A nanobody against the ATPase component of a Mn/Zn ABC-type transporter

Target, the ATPase component of a Mn/Zn ABC-type transporter from Cyanobacteriota (possibly a single domain): MPQNLSLTQAIVQVRNLSVMFGEYLAVENVSFELLTGTHTAIIGRNGAGKSTLIKTILGLIETQSGEIKLFDSTGKQLETLRQDIGYIPQKFLFDRTFPLTVMEFVALGLNSKELWYSRKRKKETIYQALEKVNLTKQARQQIGTLSGGELKRLLLAYCLVSPRRLLVLDEALAGVDATGEIEFAALLNNLKQEHNWTILEVSHDLDLVSKHCDSVICLNRRLLYQGAPSTILTPENLLHIYGSLVSPTCHHHEPSRLPESF

Starting nanobody, numbered sequentially rather than by an antibody scheme: QVQLVESGGGMVQPGGSLRLSCAASGFTESRYAMSWVRRAPGKGPEWVSTISGNGGTTSYADSVKGRFTISRDNAKNTLYLQMNSLKPEDTALYYCARLTSNSPGSILSHWGQGTQVTVSS

Predicted complex (target, then binder):
């Protein structure tokens, strides 16, 4: 069988997942799979459980019921396999005064496999990661001086310098201008195909989701819809998800957002 | 505010042992993987070891495997590095660092001020 047929293999399996905080049911009986090599977006209203779902997959939040399989494994083995997950949070809070250059920060992303490389090969690996995210000119710059967009590309390079099987992004484009958003999305798509990454992201930008994602998960504590963007992001479904019409093809001649009257 | 304070460094002869400690505050330690990173004089940072949030998974740089042991006591909010069979090459400023999640593959986000280890005959 050609290698490309393995794209049907599930890398993340979520079964009947429920998560509560006190009496608040943040995620209710959610089931889905992520297929290897696909880019999936989670969308929905604020408070729909998007961050809770992401954090539960990452092991940051305990489940009340249900099961998560990562890389076809569960339980105690799951903790070990989470090291193959790259996570880019919405806000990356760090000490901007710490004297760490871009090159030095990316070097800290090397894992045990790349640590056997010669000093020369390690440096080449770091510069290749920087080159892929267009940060080679900033290699000797202190990380505390980076712009928001440069910082997001730095985090991506950190995740690139050693192989990752799953990349999880929690509104990673927040605080990046419109041009930077488009560039980052295109970069992510190119890297996904080159490295056979599986990507799961929380996104609010329906145009970028429609353009770059293979699948979308629509969440309102429960899973409402799942499928290809062209099938799922219809005016009727968007009304059900958001309570108004939101068009992913709108170029902002008229805003694609919820009417205030609802 | 996240604070990480390293201690336990000092001067030791080759073949000796030291135990480094990192007192952590400002976060729930069991929710985050933690690492030791070192910087030798005139060199860039080198990853040493990482431990998962619950302590169940550890990993080590090849240069320290079999000699160093990372551990944590989440009840005391403290990270440890037991260093045995020390070599002159282990001379460095050792930093405690916190990752962005309990996953060892997540990103280093916070660092302490470091504690000096010097190995010389």
């Amino acid at each position: 069988m050609p290698q490309n047929l393995s794209l049907t293999q599930a890398i993340v399996q979520v079964r009947n997942l429920s998560v509560m905080f006190g009496e608040y049911l943040a995620v209710e009986n959610v089931s889905f799979e992520l297929l290897t090599g696909t880019h999936t977006a989670i969308i929905g209203r604020n408070g729909a459980g998007k961050s809770t779902l992401i954090k539960t997959i990452l092991g940051l939040i305990e489940t009340q019921s249900g099961e998560i399989k990562l890389f076809d494994s569960t339980g105690k083995q799951l903790e070990t396999l989470r090291q193959d997950i790259g996570y880019i949070p919405q806000k990356f809070l760090f000490d901007r005064t710490f004297p760490l250059t871009v090159m030095e920060f990316v070097a800290l992303g090397l894992n045990s496999k790349e640590l056997w490389y010669s000093r020369k090969r390690k440096k080449e690996t770091i510069y290749q990661a920087l080159e892929k995210v267009n940060l080679t000119k900033q290699a000797r710059q202190q990380i505390g001086t980076l712009s928001g967009g440069e910082l997001k590309r730095l985090l991506l390079a950190y995740c690139l310098v050693s192989p990752r099987r799953l990349l999880v992004l929690d509104e990673a484009l927040a605080g990046v201008d419109a041009t930077g958003e488009i560039e980052f999305a295109a970069l992510l798509n190119n890297l996904k195909q080159e490295h056979n990454w599986t990507i799961l992201e929380v996104s609010h930008d329906l145009d970028l989701v429609s353009k770059h994602c293979d699948s979308v998960i629509c969440l309102n504590r429960r899973l409402l819809y799942q499928g290809a963007p062209s099938t799922i992001l219809t005016p009727e479904n968007l009304l059900h998800i958001y309570g108004s019409l939101v068009s992913p093809t709108c170029h902002h001649h008229e805003p694609s957002r919820l009417p205030e009257s609802f | 505010q996240v604070q990480l304070v390293e201690s336990g460094g000092g001067m030791v002869q080759p073949g000796g042992s030291l135990r480094l400690s990192c007192a952590a505050s400002g976060f729930t330690e069991s929710r985050y993987a933690m690492s030791w990173v070192r910087r030798a004089p005139g060199k860039g940072p080198e990853w040493v070891s990482t431990i998962s949030g619950n302590g169940g998974t550890t990993s080590y740089a090849d240069s320290v495997k079999g000699r160093f042991t990372i551990s944590r006591d989440n009840a005391k909010n403290t990270l440890y590095l037991q260093m045995n069979s020390l070599k002159p090459e282990d001379t460095a400023l050792y930093y405690c660092a916190r990752l962005t999640s309990n996953s060892p593959g997540s990103i280093l986000s916070h660092w302490g001020q470091g504690t000096q280890v010097t190995v010389s005959s």

All structures and binding effects here are model predictions, and experiments might show otherwise.

Mutant 1. The predicted effect of S109F on binding is strongly negative. In the starting nanobody, Ser109 of CDR3 rests against target Phe92. With phenylalanine there, the complex cannot be modelled reliably, so there are no new contacts to interpret, although the ring may be too bulky for the site. The starting design remains the running best.

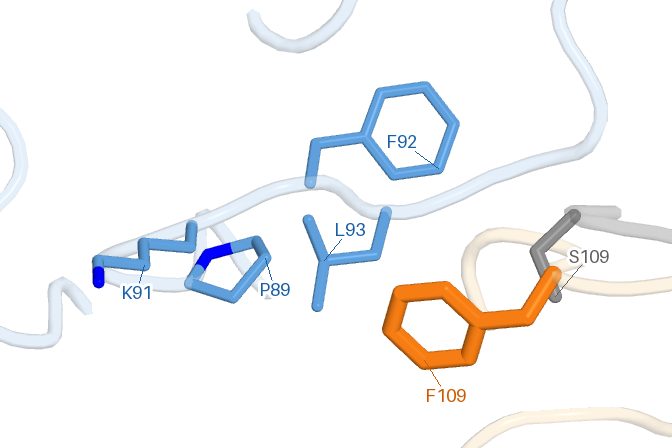
S109F beside target Pro89, Lys91, Phe92 and Leu93, with the old side chain in gray, the new one in orange and target residues in blue. Throughout, dashed lines are the polar contacts of just the one model drawn; the text goes by what most predictions agree on, which may be fewer bonds.

Mutant 2. Variant G105D has lower predicted affinity than the running best. The backbone of Gly105, in CDR3, hydrogen-bonds to target Arg164, whereas aspartate loses this bond and only grazes target Gln83 and Ile85. Hydrogen bonds from binder Ser103 to target Arg82 and from binder Leu108 to target Tyr158 also disappear. Glycine probably permits a loop shape that supports all these bonds, and it is retained.

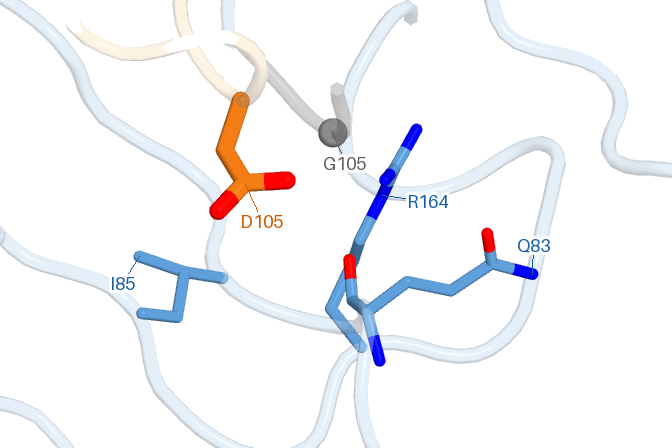
G105D with target Gln83, Ile85 and Arg164.

Mutant 3. Modelling T57N suggests essentially unchanged binding to the target. Thr57, in CDR2, forms a hydrogen bond with target Thr80, while asparagine merely brushes target Glu79. The bond apparently contributes little, and the mutation is not carried forward.

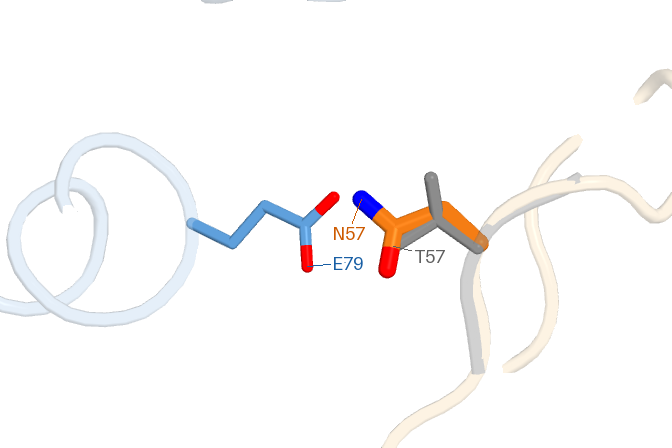
T57N near target Glu79, with the old binder superimposed on the new pose.

Mutant 4. Our model suggests that S109E greatly enhances recognition of the target. Glutamate preserves the contact that serine makes with target Phe92, and also reaches target Leu93, lying against it and hydrogen-bonding to its backbone. The likely advantage is a side chain long enough to run past the aromatic ring and present a carboxylate to the main chain beyond. This mutant becomes the running best.

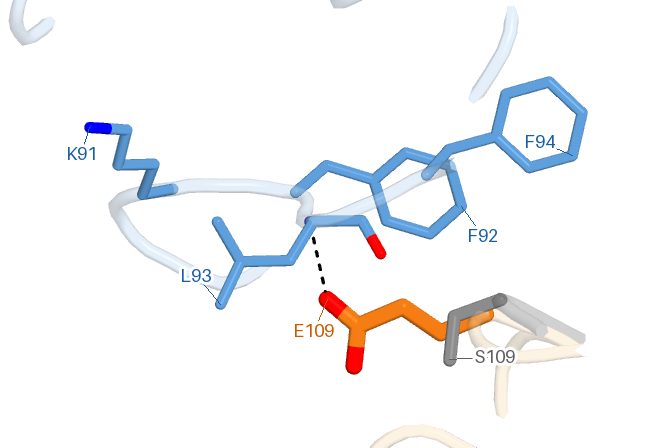
S109E with target Lys91, Phe92, Leu93 and Phe94.

Mutant 5. Put simply, L99A is expected to make this binder hold the target more tightly. Neither leucine nor alanine at this CDR3 position has a lasting contact with the target, and binder Leu108 loses its contact with target Leu108. The contacts therefore do not explain the gain, though a smaller residue may let the loop settle more easily. L99A joins S109E in the running best.

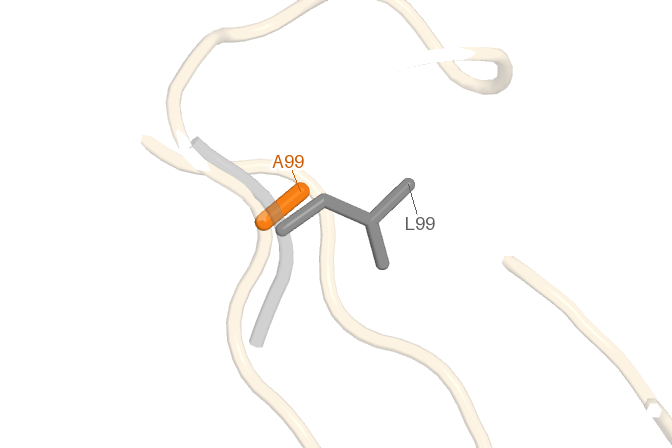
L99A, with no target residue near enough to be drawn.

Mutant 6. The computed effect of T57H on binding is about neutral. In the running best, Thr57 now touches and hydrogen-bonds to target Glu79, whereas histidine makes no persistent contact. Threonine's change of partner between models, and the ease with which it is replaced, suggest a peripheral position. The mutation is set aside.

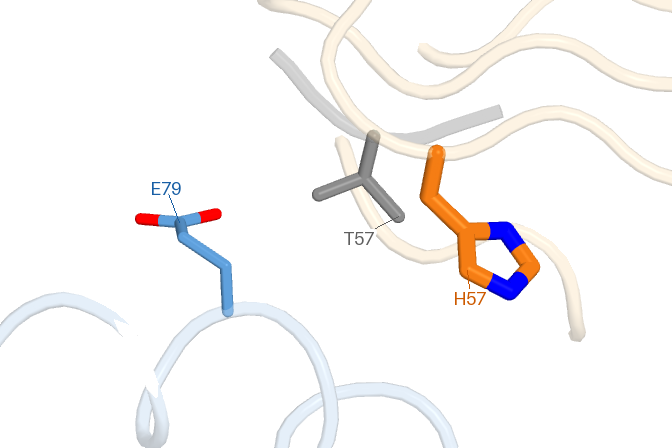
T57H near target Glu79.

Mutant 7. Predicted affinity is far lower for variant E109T than for the running best. Threonine still meets target Phe92 but gives up both the packing and the backbone hydrogen bond at target Leu93. Elsewhere, binder Asp62, Thr100 and His110 lose contacts with target Trp116, Phe92 and Leu93 respectively, while binder Pro45 gains one with target Leu100. A short, branched side chain seems unable to span the gap, so Glu109 stays.

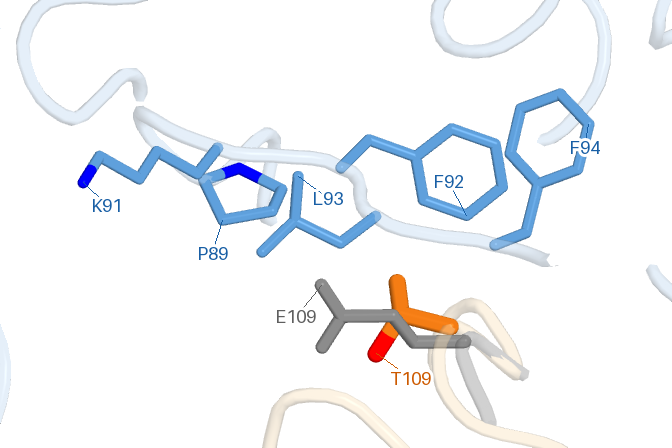
E109T with target Pro89 and Lys91 through Phe94.

Mutant 8. Modelling T100V points to better binding. Threonine and valine at this CDR3 position lie against the same target residues, Tyr87, Pro89 and Phe92, and binder Ser103 gains a contact with target Leu81. Valine has nearly the shape of threonine, with a methyl group in place of the hydroxyl, which plausibly suits this largely nonpolar cluster of rings. The running best now carries L99A, T100V and S109E.

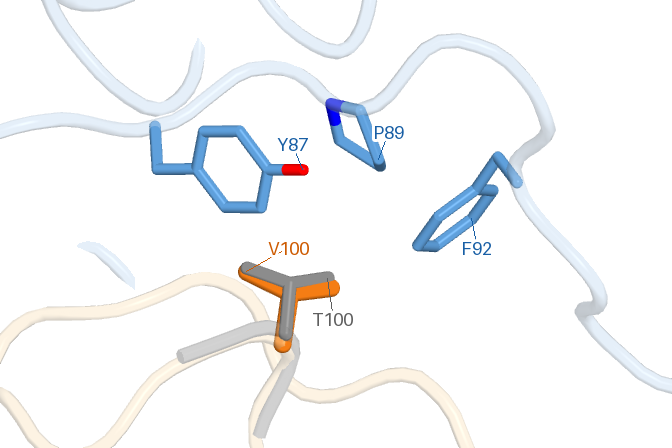
T100V with target Tyr87, Pro89 and Phe92.

Mutant 9. Our model suggests that I107F severely hinders recognition of the target. Ile107, in CDR3, nestles among target Phe92, Phe105, Leu155 and Tyr158. Phenylalanine keeps these partners and adds target Tyr87 and Pro89, but the nanobody shifts. Binder Arg31 leaves target Leu60 and its salt bridge with target Glu62, touching target Phe21 instead. The larger ring appears to fit only at the expense of the wider interface, and isoleucine is retained.

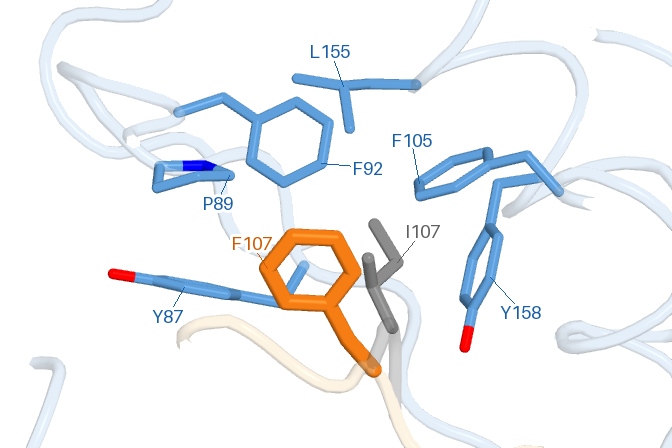
I107F among target Tyr87, Pro89, Phe92, Phe105, Leu155 and Tyr158.

Mutant 10. In simple terms, E109D is predicted to loosen the binder's hold. Aspartate keeps the negative charge and the contact with target Phe92, but no longer touches target Leu93 or bonds to its backbone. Binder Ser103 also trades its packing against target Leu81 for target Arg82. Because aspartate is one methylene group shorter, the result suggests that the carboxylate needs glutamate's reach. The running best is unchanged.

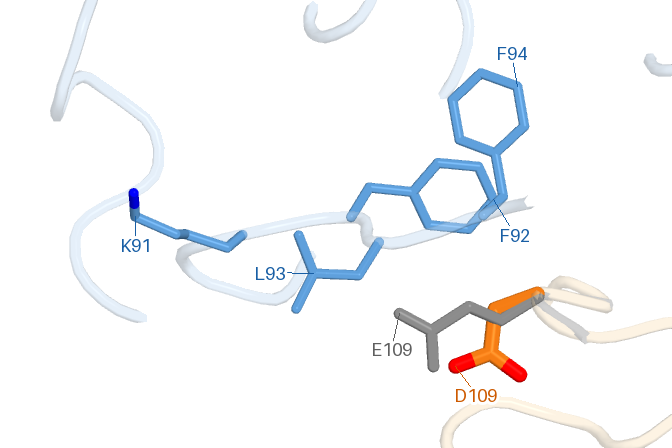
E109D with target Lys91, Phe92, Leu93 and Phe94.

Mutant 11. The modelled effect of E109W on binding is strongly negative. Tryptophan lies against target Pro89 and Phe92 but forfeits glutamate's interactions with target Leu93. The nanobody moves, and binder Arg31 again exchanges target Leu60 and Glu62 for Phe21. An indole cannot accept a hydrogen bond as a carboxylate does, and its bulk probably displaces the binder. Glutamate is kept.

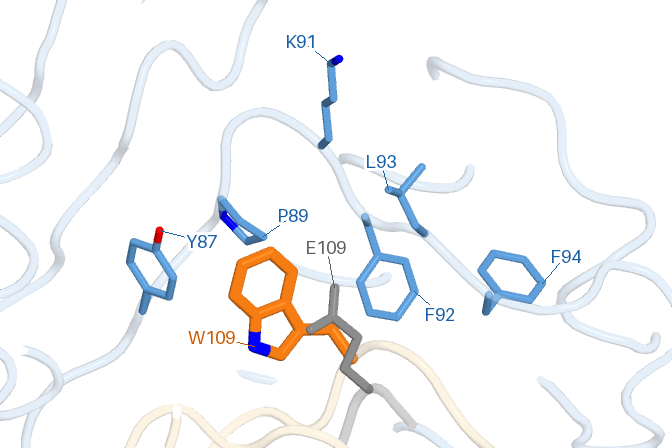
E109W with target Tyr87, Pro89 and Lys91 through Phe94.

Mutant 12. Variant T57I has a predicted affinity similar to that of the running best. Here Thr57 only skims target Thr80, and isoleucine makes firmer contact with it, to no evident benefit. Together with asparagine and histidine, this marks the position as tolerant of both polar and nonpolar residues. Threonine stays.

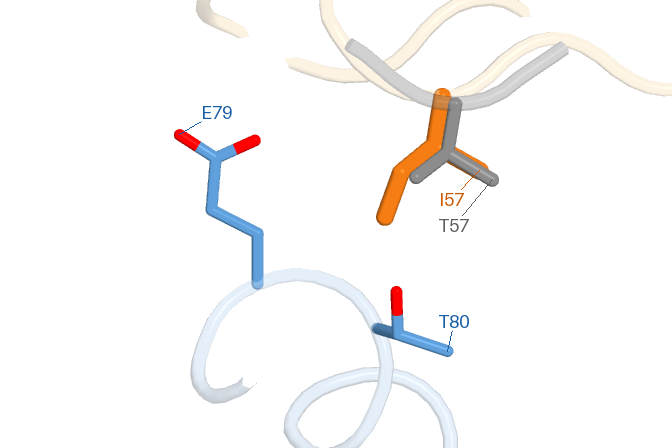
T57I with target Glu79 and Thr80.

Mutant 13. Modelling N102P suggests little change in binding. Asn102, in CDR3, lies at the edge of contact with target Leu58, Gly59, Leu60 and Leu81, while proline sits more closely against Leu58 through Leu60. The loop seems to accommodate the rigid ring without profiting from it, and the mutation is not adopted.

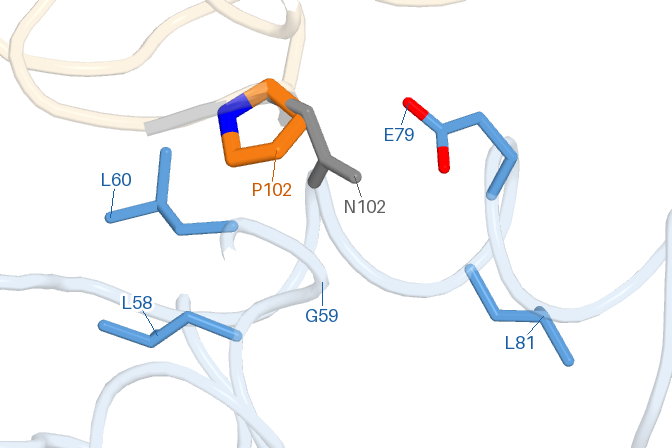
N102P with target Leu58, Gly59, Leu60, Glu79 and Leu81.

Mutant 14. Our model suggests that S59V has no appreciable effect on recognition. Neither serine nor valine at this CDR2 position engages the target consistently, which is presumably why the change in polarity matters so little. The running best keeps serine.

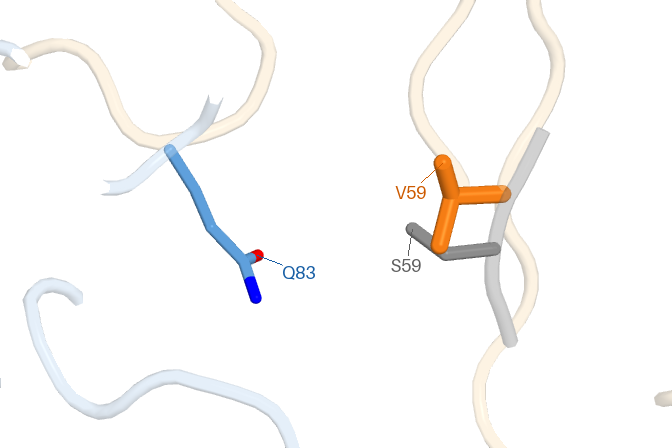
S59V with target Gln83.

Mutant 15. Put simply, Y32P is expected to leave the binder holding about as tightly as before. Tyr32, in CDR1, leans on target Leu60, which proline scarcely reaches. Binder Arg31 also loses its packing against target Leu60 and Glu62, as does binder Ser103 against target Leu81. These packing contacts seem individually modest or easily compensated, and the mutation is not carried forward.

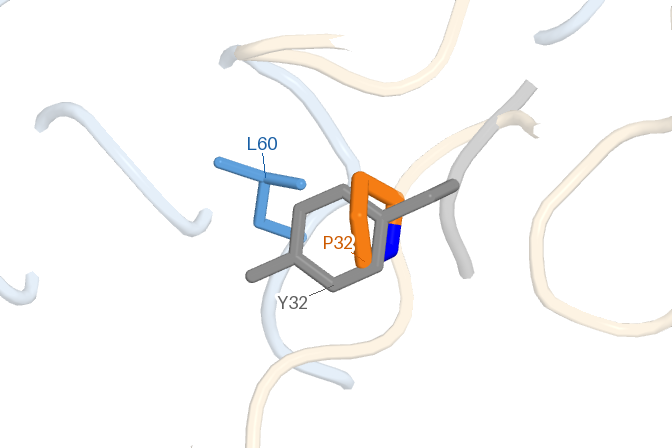
Y32P beside target Leu60.

Mutant 16. The predicted effect of V100Y on binding is strongly negative. Valine fits against target Tyr87, Pro89 and Phe92, whereas tyrosine keeps only Tyr87 of these and reaches target Leu58 and Leu60. The nanobody is repositioned, so that binder Val37 parts from target Leu108, and binder Ser103 from target Leu81 and the Arg82 backbone. The site appears to want a compact side chain, and valine stays.

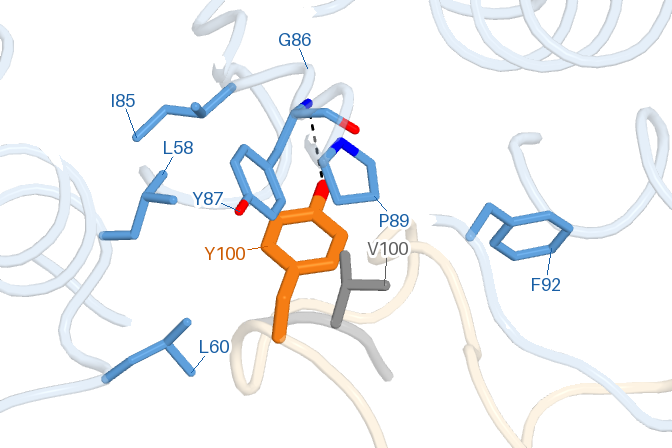
V100Y with target residues including Leu58, Leu60, Tyr87, Pro89 and Phe92.

Mutant 17. Variant N102D has lower computed affinity than the running best. In place of asparagine's glancing contacts, aspartate forms a salt bridge with target Arg82, while binder Ser103 loses its contact with target Leu81. Since uncharged asparagine and proline fare alike, the salt bridge may fail to repay the cost of stripping water from a charge among the target's leucines. The mutation is dropped.

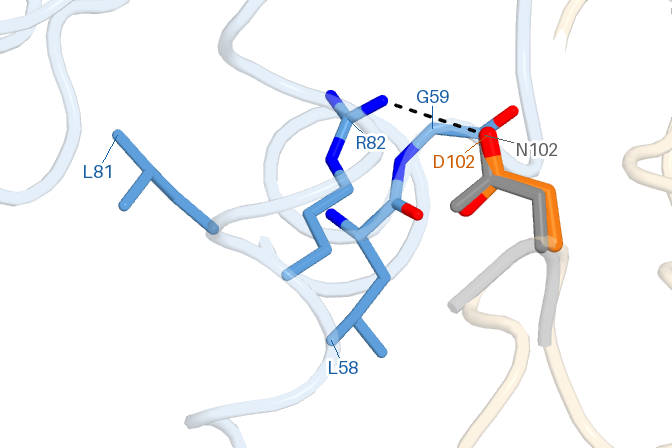
N102D with target Leu58, Gly59, Leu81 and Arg82.

The best design overall is mutant 8, which combines L99A, T100V and S109E. It is predicted to bind far better than the starting nanobody, with a confidently modelled interface.

Final sequence: QVQLVESGGGMVQPGGSLRLSCAASGFTESRYAMSWVRRAPGKGPEWVSTISGNGGTTSYADSVKGRFTISRDNAKNTLYLQMNSLKPEDTALYYCARAVSNSPGSILEHWGQGTQVTVSS

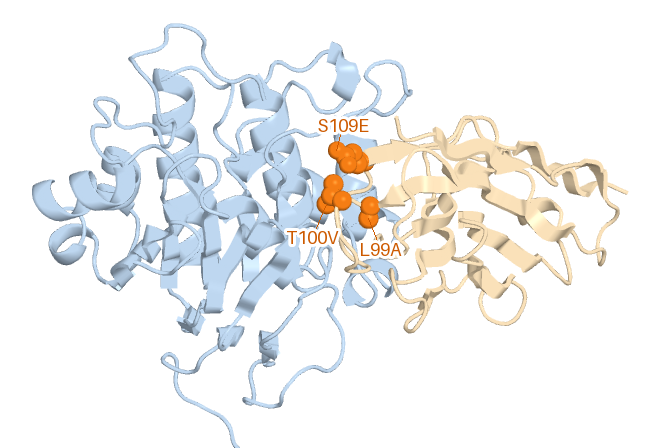
The final complex, with the target in pale blue, the binder in pale orange and the side chains altered by L99A, T100V and S109E as orange spheres.

The predictions favor a binder whose CDR3 covers the hydrophobic surface around target Phe92 with moderately sized side chains and secures it with hydrogen bonds. Of the residues tried, valine serves best at binder position 100 and isoleucine at 107. Position 109 favors glutamate, apparently because it reaches the backbone of target Leu93. Glycine is preferred at 105, where the backbone bonds to target Arg164, and alanine is preferred to leucine at 99, although it makes no lasting contact.

The framework also contributes to the modelled interface, though no mutant tests it. Binder Val37, Trp47, Tyr95 and Trp111 cover target leucines and phenylalanines, and binder Arg39 forms a salt bridge with target Glu104. In CDR1, Arg31 pairs with target Glu62. Binder positions 32, 57 and 59 tolerate the substitutions tried but gain nothing from them.

The predictions weigh most heavily against aromatic residues at binder positions 100, 107 and 109, and against serine or threonine at 109. They also disfavor aspartate at 102, 105 and 109. Added packing or a new salt bridge is no guarantee of better predicted binding, particularly when it disturbs the fit elsewhere.